Interviewer: The target is a bacterial dUTP diphosphatase, with this sequence: MQKNDEILYIKRINKFKLPLPAYHKGNGLDLRTSQNITLKPGKKVLVPTGFSIALPKDSIGLIKDRSSLAKKSLHVLAGVIDEDYRGEIGILLINLGKETFHAEKGSRIAQLLILPTKKVKVVEKKKLSLTSRGKNGWGSSGLS

The starting nanobody, numbered sequentially like the target, is: EVQLVESGGGLVQAGGSLRLSCVASGITVSNAALAWYRQPPGNERDWVATIYEDLTNYADSVKGRFTVSRDNAKNTLYLQMNSLEPEDTATYYCWDFQHGIWGQGTLVTVSS

The two are predicted to dock like this:
Amino acid sequence: MQKNDEILYIKRINKFKLPLPAYHKGNGLDLRTSQNITLKPGKKVLVPTGFSIALPKDSIGLIKDRSSLAKKSLHVLAGVIDEDYRGEIGILLINLGKETFHAEKGSRIAQLLILPTKKVKVVEKKKLSLTSRGKNGWGSSGLS
Amino acid sequence: EVQLVESGGGLVQAGGSLRLSCVASGITVSNAALAWYRQPPGNERDWVATIYEDLTNYADSVKGRFTVSRDNAKNTLYLQMNSLEPEDTATYYCWDFQHGIWGQGTLVTVSS
Repeated sequence: MQKNDEILYIKRINKFKLPLPAYHKGNGLDLRTSQNITLKPGKKVLVPTGFSIALPKDSIGLIKDRSSLAKKSLHVLAGVIDEDYRGEIGILLINLGKETFHAEKGSRIAQLLILPTKKVKVVEKKKLSLTSRGKNGWGSSGLS
Repeated sequence: EVQLVESGGGLVQAGGSLRLSCVASGITVSNAALAWYRQPPGNERDWVATIYEDLTNYADSVKGRFTVSRDNAKNTLYLQMNSLEPEDTATYYCWDFQHGIWGQGTLVTVSS
């Protein structure tokens, strides 16, 4: 059961007064750069956000691309934040485009999703149970 | 307990060079995401450089002049500063992303 009123605690790392991460559109919290960025084509940078977080119990953080930057071929690498991580949130960003990317301190660079986790026991089976898609497999035909 | 201790600051003439050191304890520098920041007099801390695994990144104002590196055997982070300008005058801090720890800082003064 998803609970919308769970709390994400946030701590400022430095004296900068950047806006707190907030939902802007959709389900992702804004992550902003705490520094000016210049990122040449083909290069990577670890972008500091100036915040650390305490995730709710049984959750993970996932840092994802903003669509506006993905259109410019900027991509977030990695981005899984474990429940017990208390360090600064860094955004590992790569420029897959042809132009140098510039962003000023405070610019929205990525978004943070807070997702519930399930812990599972991994068990091998020779045969998996069927579903309503079973015989259709990949790319269901749309006969229904 | 994680601790970072900066050293190597001092007074230097414009055009000169300094090497700053940050000795770490309680973490392994080879595996850490670490950064140098600087705080000019009367101003906010500014990012200078980051090192994480084989990635190094620099602020535009220092590219080509500053080099971040580490010596894993000494568990030490370095900042080599060349072609220093008066605008580089600041207290320099090292920063550990994972633990959220600053060092005490080391003052660099660049005279014209």

Designer: Every structure and effect on binding here is computed by a predictive model, not measured.

Interviewer: What does mutating the binder's Asn57 to Lys, in CDR2, do?

Designer: The model finds binding far less likely. Asn57 rests against the target's Val45, but with lysine there is no reliable placement for the nanobody. A positive charge near the target's Lys44 may be unwelcome.

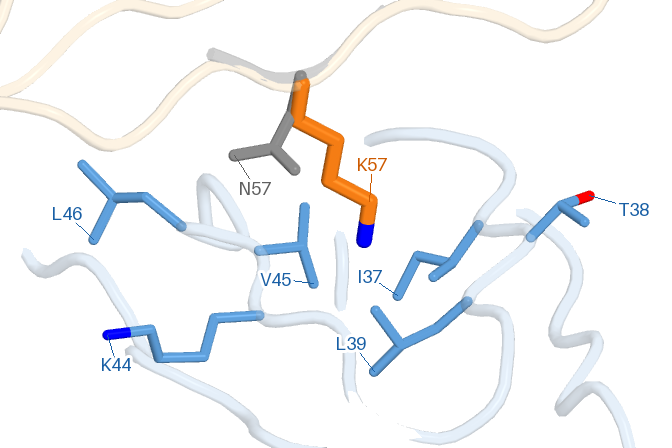
Asn57 to Lys overlaid on the earlier pose near Lys44, Val45 and Leu46, with the old side chain gray, the new orange and target residues blue. The close-ups each come from a single predicted structure, whose polar contacts are dashed; the text follows the consensus of the predictions, so the two can differ.

Interviewer: What about Thr50 to Ala, Leu55 to Tyr and Asn57 to Tyr together?

Designer: That variant is much less likely to bind, by the model. The original CDR2 residues touch the target's Leu46, Lys44 and Val45 respectively, all on one strand. Shrinking one and enlarging two leaves the docking uncertain, with no single mutation identifiably responsible.

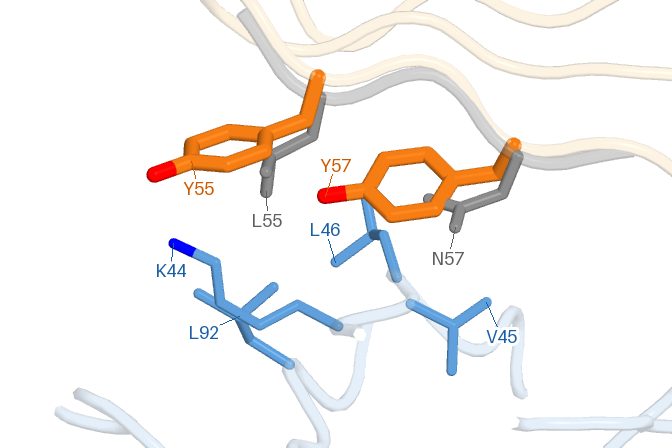
Leu55 to Tyr and Asn57 to Tyr overlaid on the earlier pose, beside Lys44, Val45 and Leu46.

Interviewer: And Leu55 to Lys alone?

Designer: Predicted binding becomes far less likely. Leucine lies against the target's Lys44, whereas the mutant finds no dependable position. Repulsion between the two lysines is a plausible cause.

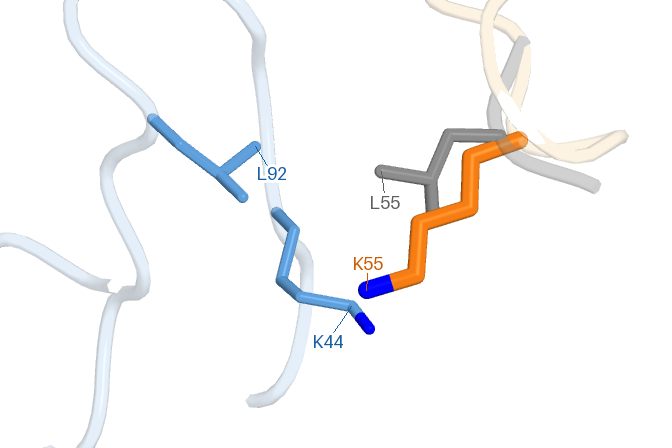
Leu55 to Lys overlaid on the earlier pose, near Lys44 and Leu92.

Interviewer: How does Leu55 to Arg fare?

Designer: It too is far less likely to bind in the model, and its placement is unresolved. Arginine also trades a hydrophobic contact for a positive charge beside the target's Lys44, which supports the same inference.

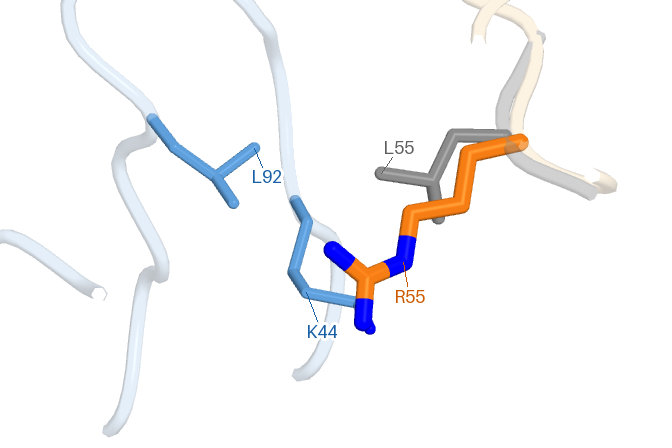
Leu55 to Arg overlaid on the earlier pose, near Lys44 and Leu92.

Interviewer: In CDR3, what happens with Phe97 to Gln?

Designer: The modelled chance of binding falls. Phe97 contacts the target's Leu46, Pro48, Glu88 and Gly90, and their backbones hydrogen-bond at Glu88. Glutamine gives no convincing complex, probably because a polar amide suits the greasy Leu46 and Pro48 poorly.

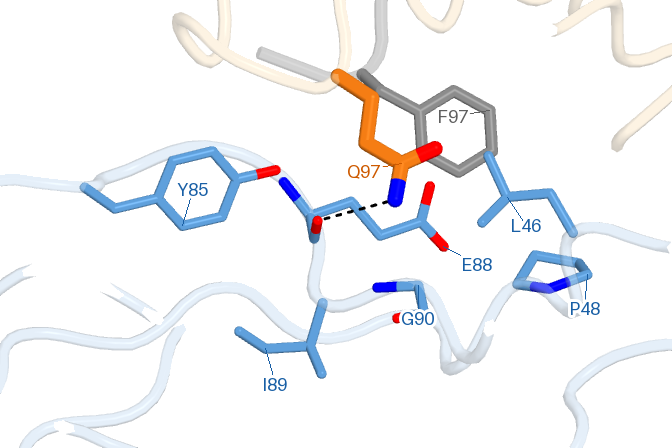
Phe97 to Gln among Leu46, Pro48, Glu88 and Gly90.

Interviewer: What does the trial of Asn57 to Gln show?

Designer: This one is more likely to bind, by the model, and becomes the working design. Gln57 keeps the contact with the target's Val45, reaches Leu46 and hydrogen-bonds to its backbone. One extra methylene seems to bring the amide within range.

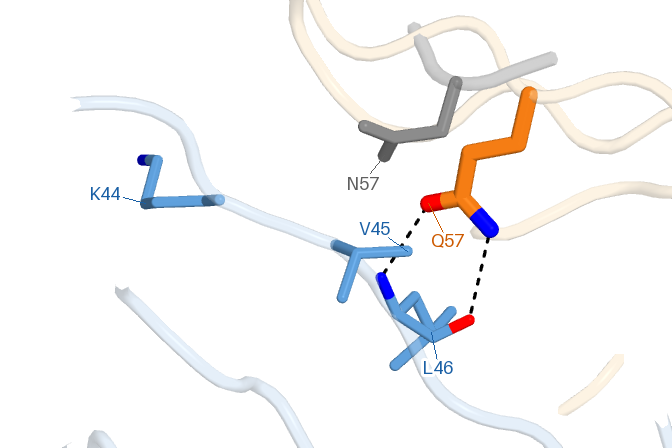
Asn57 to Gln beside Lys44, Val45 and Leu46.

Interviewer: With that carried forward, what about Trp95 to Arg in CDR3?

Designer: Binding is predicted to be less likely. Trp95 lies against the target's Ile13 and Glu88 and hydrogen-bonds to the latter. Arginine could in principle pair with that glutamate, yet no trustworthy arrangement emerges, suggesting that the broad ring matters.

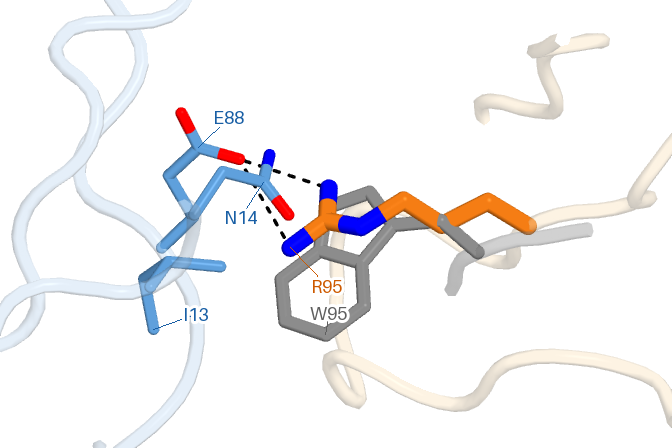
Trp95 to Arg near Ile13, Asn14 and Glu88.

Interviewer: And Tyr52 to Val, in CDR2?

Designer: The model rates it less likely to bind. Tyrosine covers the target's Leu46 and Leu92, while valine only grazes Leu46. Though hydrophobic, it appears too short.

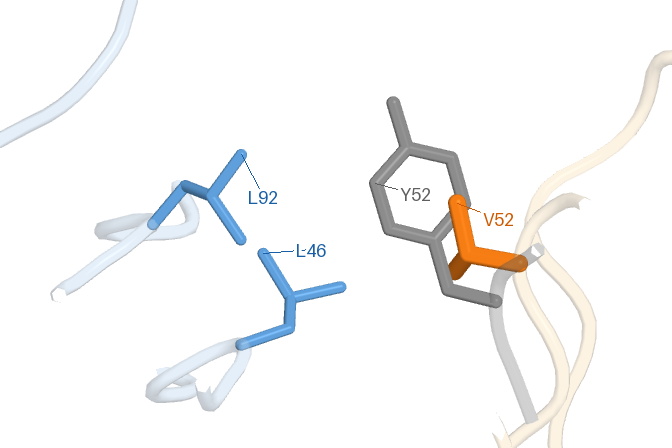
Tyr52 to Val facing Leu46 and Leu92.

Interviewer: What comes of Phe97 to Tyr?

Designer: It lowers the predicted likelihood of binding. Tyrosine retains the contacts with the target's Leu46 and Glu88 and the backbone hydrogen bonds to Tyr85 and Glu88, but loses Pro48. The added hydroxyl may shift the ring off the proline.

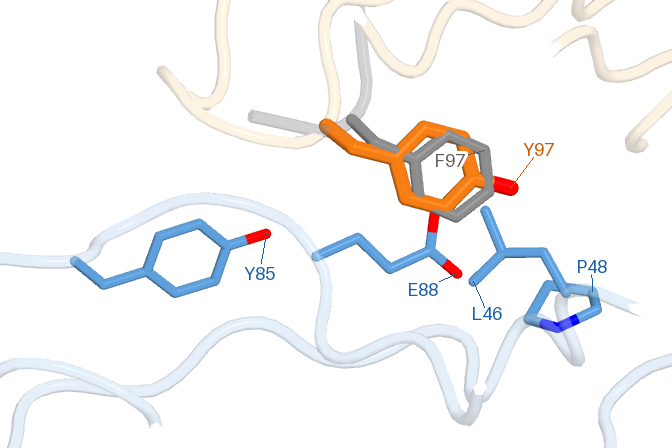
Phe97 to Tyr with Leu46, Pro48, Tyr85 and Glu88.

Interviewer: How about Gln57 to Val?

Designer: That is far less likely to bind, by the model, and yields no credible docking. Valine's short, nonpolar side chain cannot reproduce glutamine's hydrogen bond to the target's Leu46 backbone, which may be part of the reason.

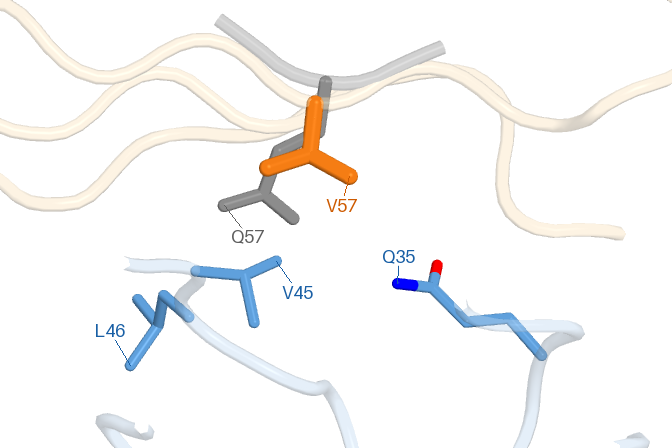
Gln57 to Val near Gln35, Val45 and Leu46.

Interviewer: What does Gly100 to Ala do in CDR3?

Designer: The model finds it far more likely to bind, so Ala100 joins Gln57 in the working design. Glycine brushes the target's Gly87, and alanine adds only faint contacts with Ile13 and Arg86. Those hardly explain so large a gain, though alanine may also stiffen the loop.

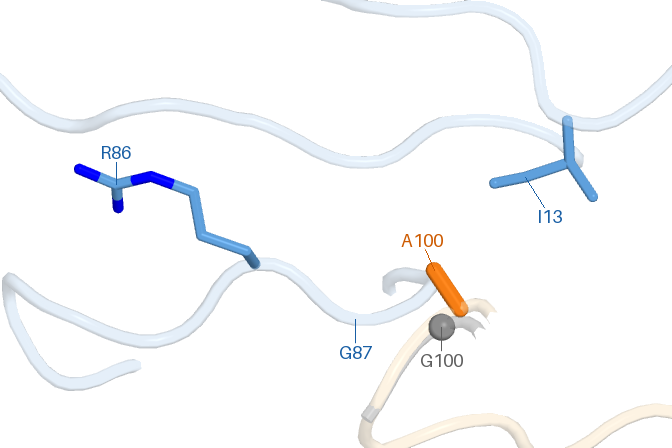
Gly100 to Ala near Ile13, Arg86 and Gly87.

Interviewer: What if Thr56 to Ile, Gln57 to Asn and Phe97 to Arg come together?

Designer: Modelled binding becomes much less likely. Neither residue at binder position 56 holds a lasting contact. Asn57 loses the hydrogen bond to the target's Leu46 and only skims the strand. Arg97 gains a hydrogen bond to the target's Glu88 backbone but gives up Pro48. Either loss could contribute.

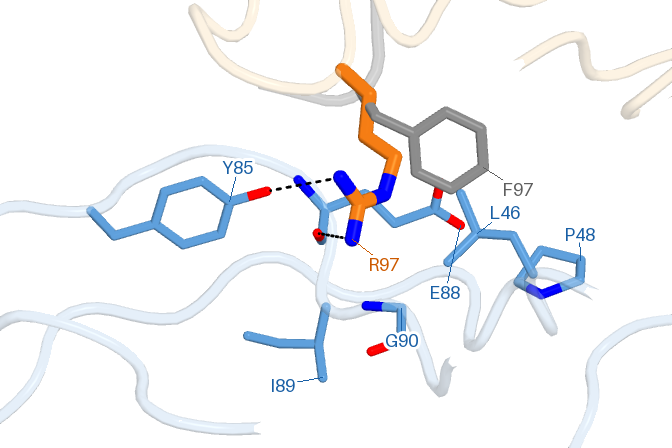
Phe97 to Arg among Leu46, Pro48, Tyr85 and Glu88.

Interviewer: How does Tyr52 to Val behave now that Ala100 is present?

Designer: Again it is less likely to bind, by the model. Tyrosine's firm contact with the target's Leu46 dwindles to a light touch. The binder's Leu55 picks up the target's Val45, apparently without making up the difference.

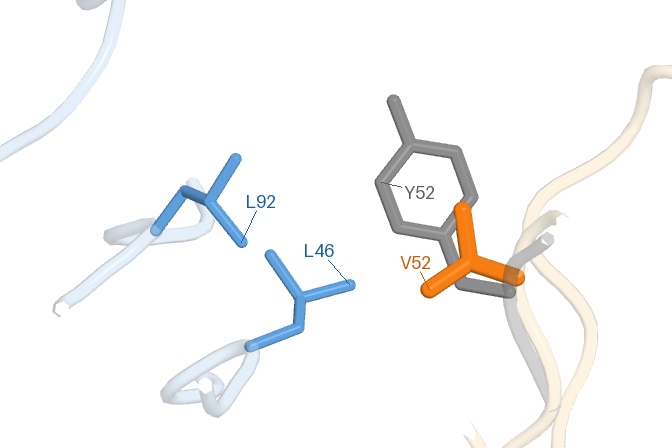
Tyr52 to Val beside Leu46 and Leu92.

Interviewer: What about combining Thr50 to His, Gln57 to Asp and Gln98 to Arg?

Designer: Together they make predicted binding more likely, and all three enter the working design. Where threonine only grazes the target's Leu46, His50 sits against Leu46 and Pro48 and hydrogen-bonds to the Leu46 backbone. Asp57 gives up its predecessor's bond to that backbone and just brushes Val45, so histidine may take over the role. In CDR3, Arg98 keeps the backbone hydrogen bond with the target's Gly87 and adds contact with Tyr85. No one mutation can be credited.

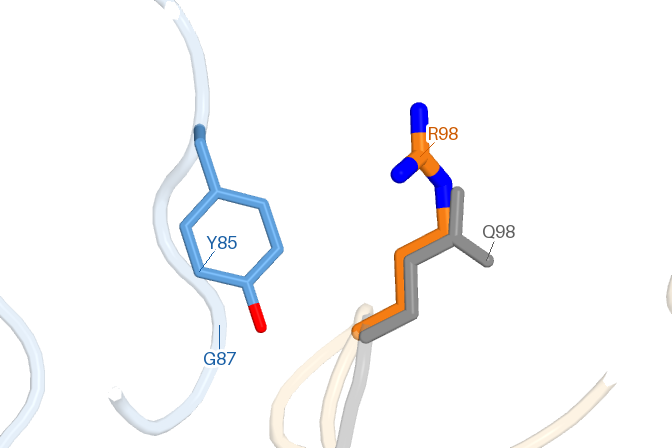
Gln98 to Arg beside Tyr85 and Gly87.

Interviewer: From there, what does Tyr52 to Asn do?

Designer: The chance of binding drops sharply in the model, which cannot settle on a complex. Asparagine is small and polar, so it presumably cannot cover the target's Leu46 as the ring does.

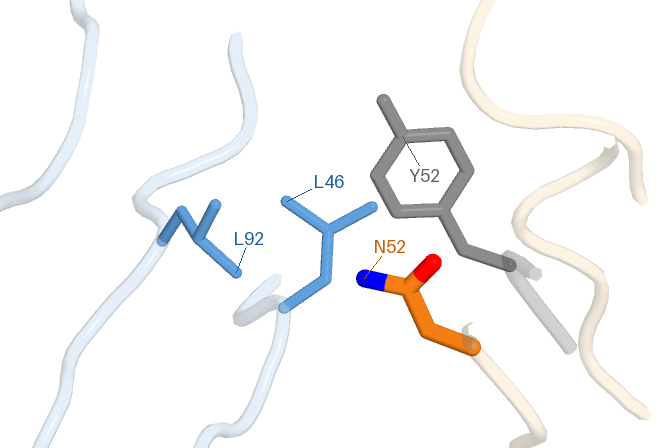
Tyr52 to Asn near Leu46 and Leu92.

Interviewer: And Tyr52 to Asp, Leu55 to Met and Phe97 to Leu as a set?

Designer: That set is far less likely to bind, by the model, with no clear docking. It alters residues touching the target's Lys44, Val45, Leu46, Pro48 and Glu88. Losing the binder's Tyr52 ring is a suspect, given the earlier trials, but the effects cannot be separated.

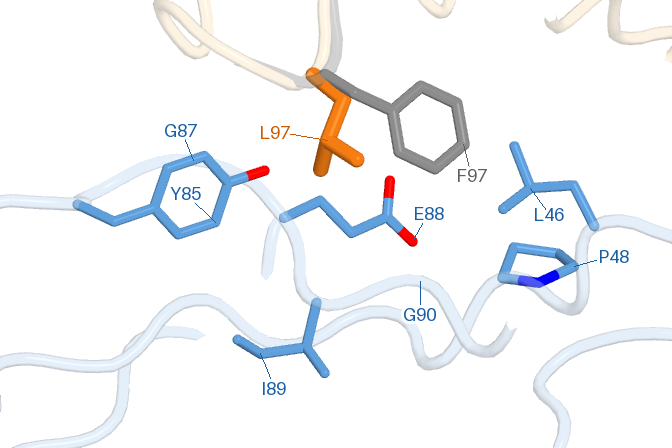
Phe97 to Leu overlaid on the earlier pose, among Leu46, Pro48 and Glu88.

Interviewer: What happens with Phe97 to Met?

Designer: The predicted likelihood of binding is essentially unchanged, and the working design keeps phenylalanine. Methionine preserves the contacts with the target's Leu46, Pro48 and Glu88 and the backbone bond, so a ring seems dispensable here. Elsewhere, the binder's Arg45 meets the target's Asn14, while His50 loses the target's Pro48 and Arg98 its Tyr85.

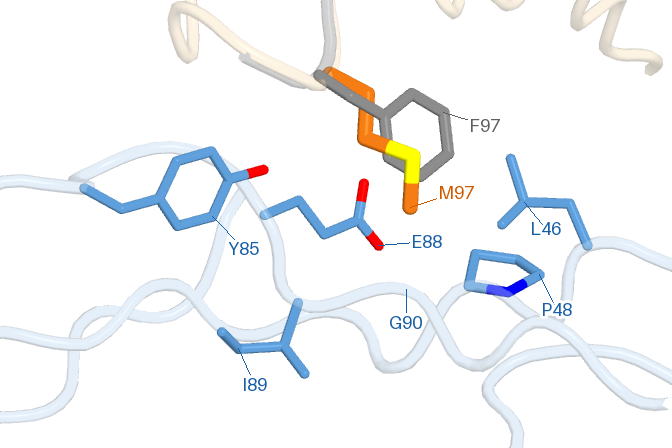
Phe97 to Met among Leu46, Pro48, Tyr85 and Glu88.

Interviewer: Which design is best overall?

Designer: The one with Thr50 to His, Asn57 to Asp, Gln98 to Arg and Gly100 to Ala. By the model, it is far more likely to bind than the start, and its interface is predicted with confidence. Its sequence is: EVQLVESGGGLVQAGGSLRLSCVASGITVSNAALAWYRQPPGNERDWVAHIYEDLTDYADSVKGRFTVSRDNAKNTLYLQMNSLEPEDTATYYCWDFRHAIWGQGTLVTVSS

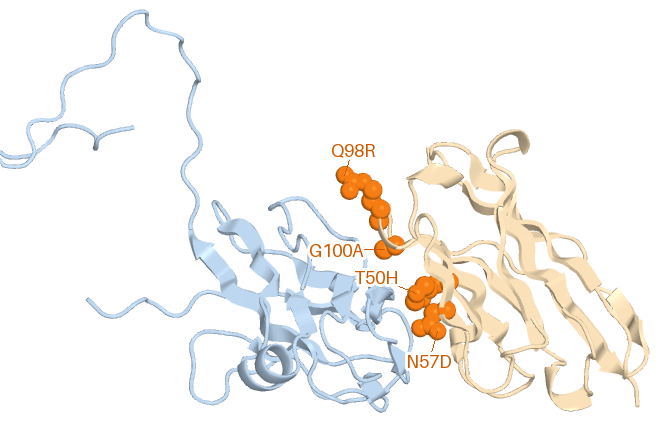
The final complex, with the target pale blue, the binder pale orange and side chains that differ from the start as orange spheres.

Interviewer: So what does this target want from a binder?

Designer: The predictions favor covering the target's strand from Lys44 to Pro48. That means a large ring at binder position 52, leucine at 55, and a side chain that hydrogen-bonds to the Leu46 backbone, whether Gln57 or His50 accompanied by Asp57 and Arg98.

In CDR3, they favor Trp95 against the target's Ile13 and Glu88, phenylalanine or methionine at 97 reaching Pro48, and alanine over glycine at 100. The backbones of binder residues 97 and 98 bond with the target's Glu88 and Gly87. The framework's Tyr37, Glu44 and Trp47 add untested contacts with the target's Ile13, Lys15 and Gln35 respectively.

They disfavor positive charge at binder positions 55 and 57, valine at 57, small residues at 52, arginine at 95, and polar groups at 97.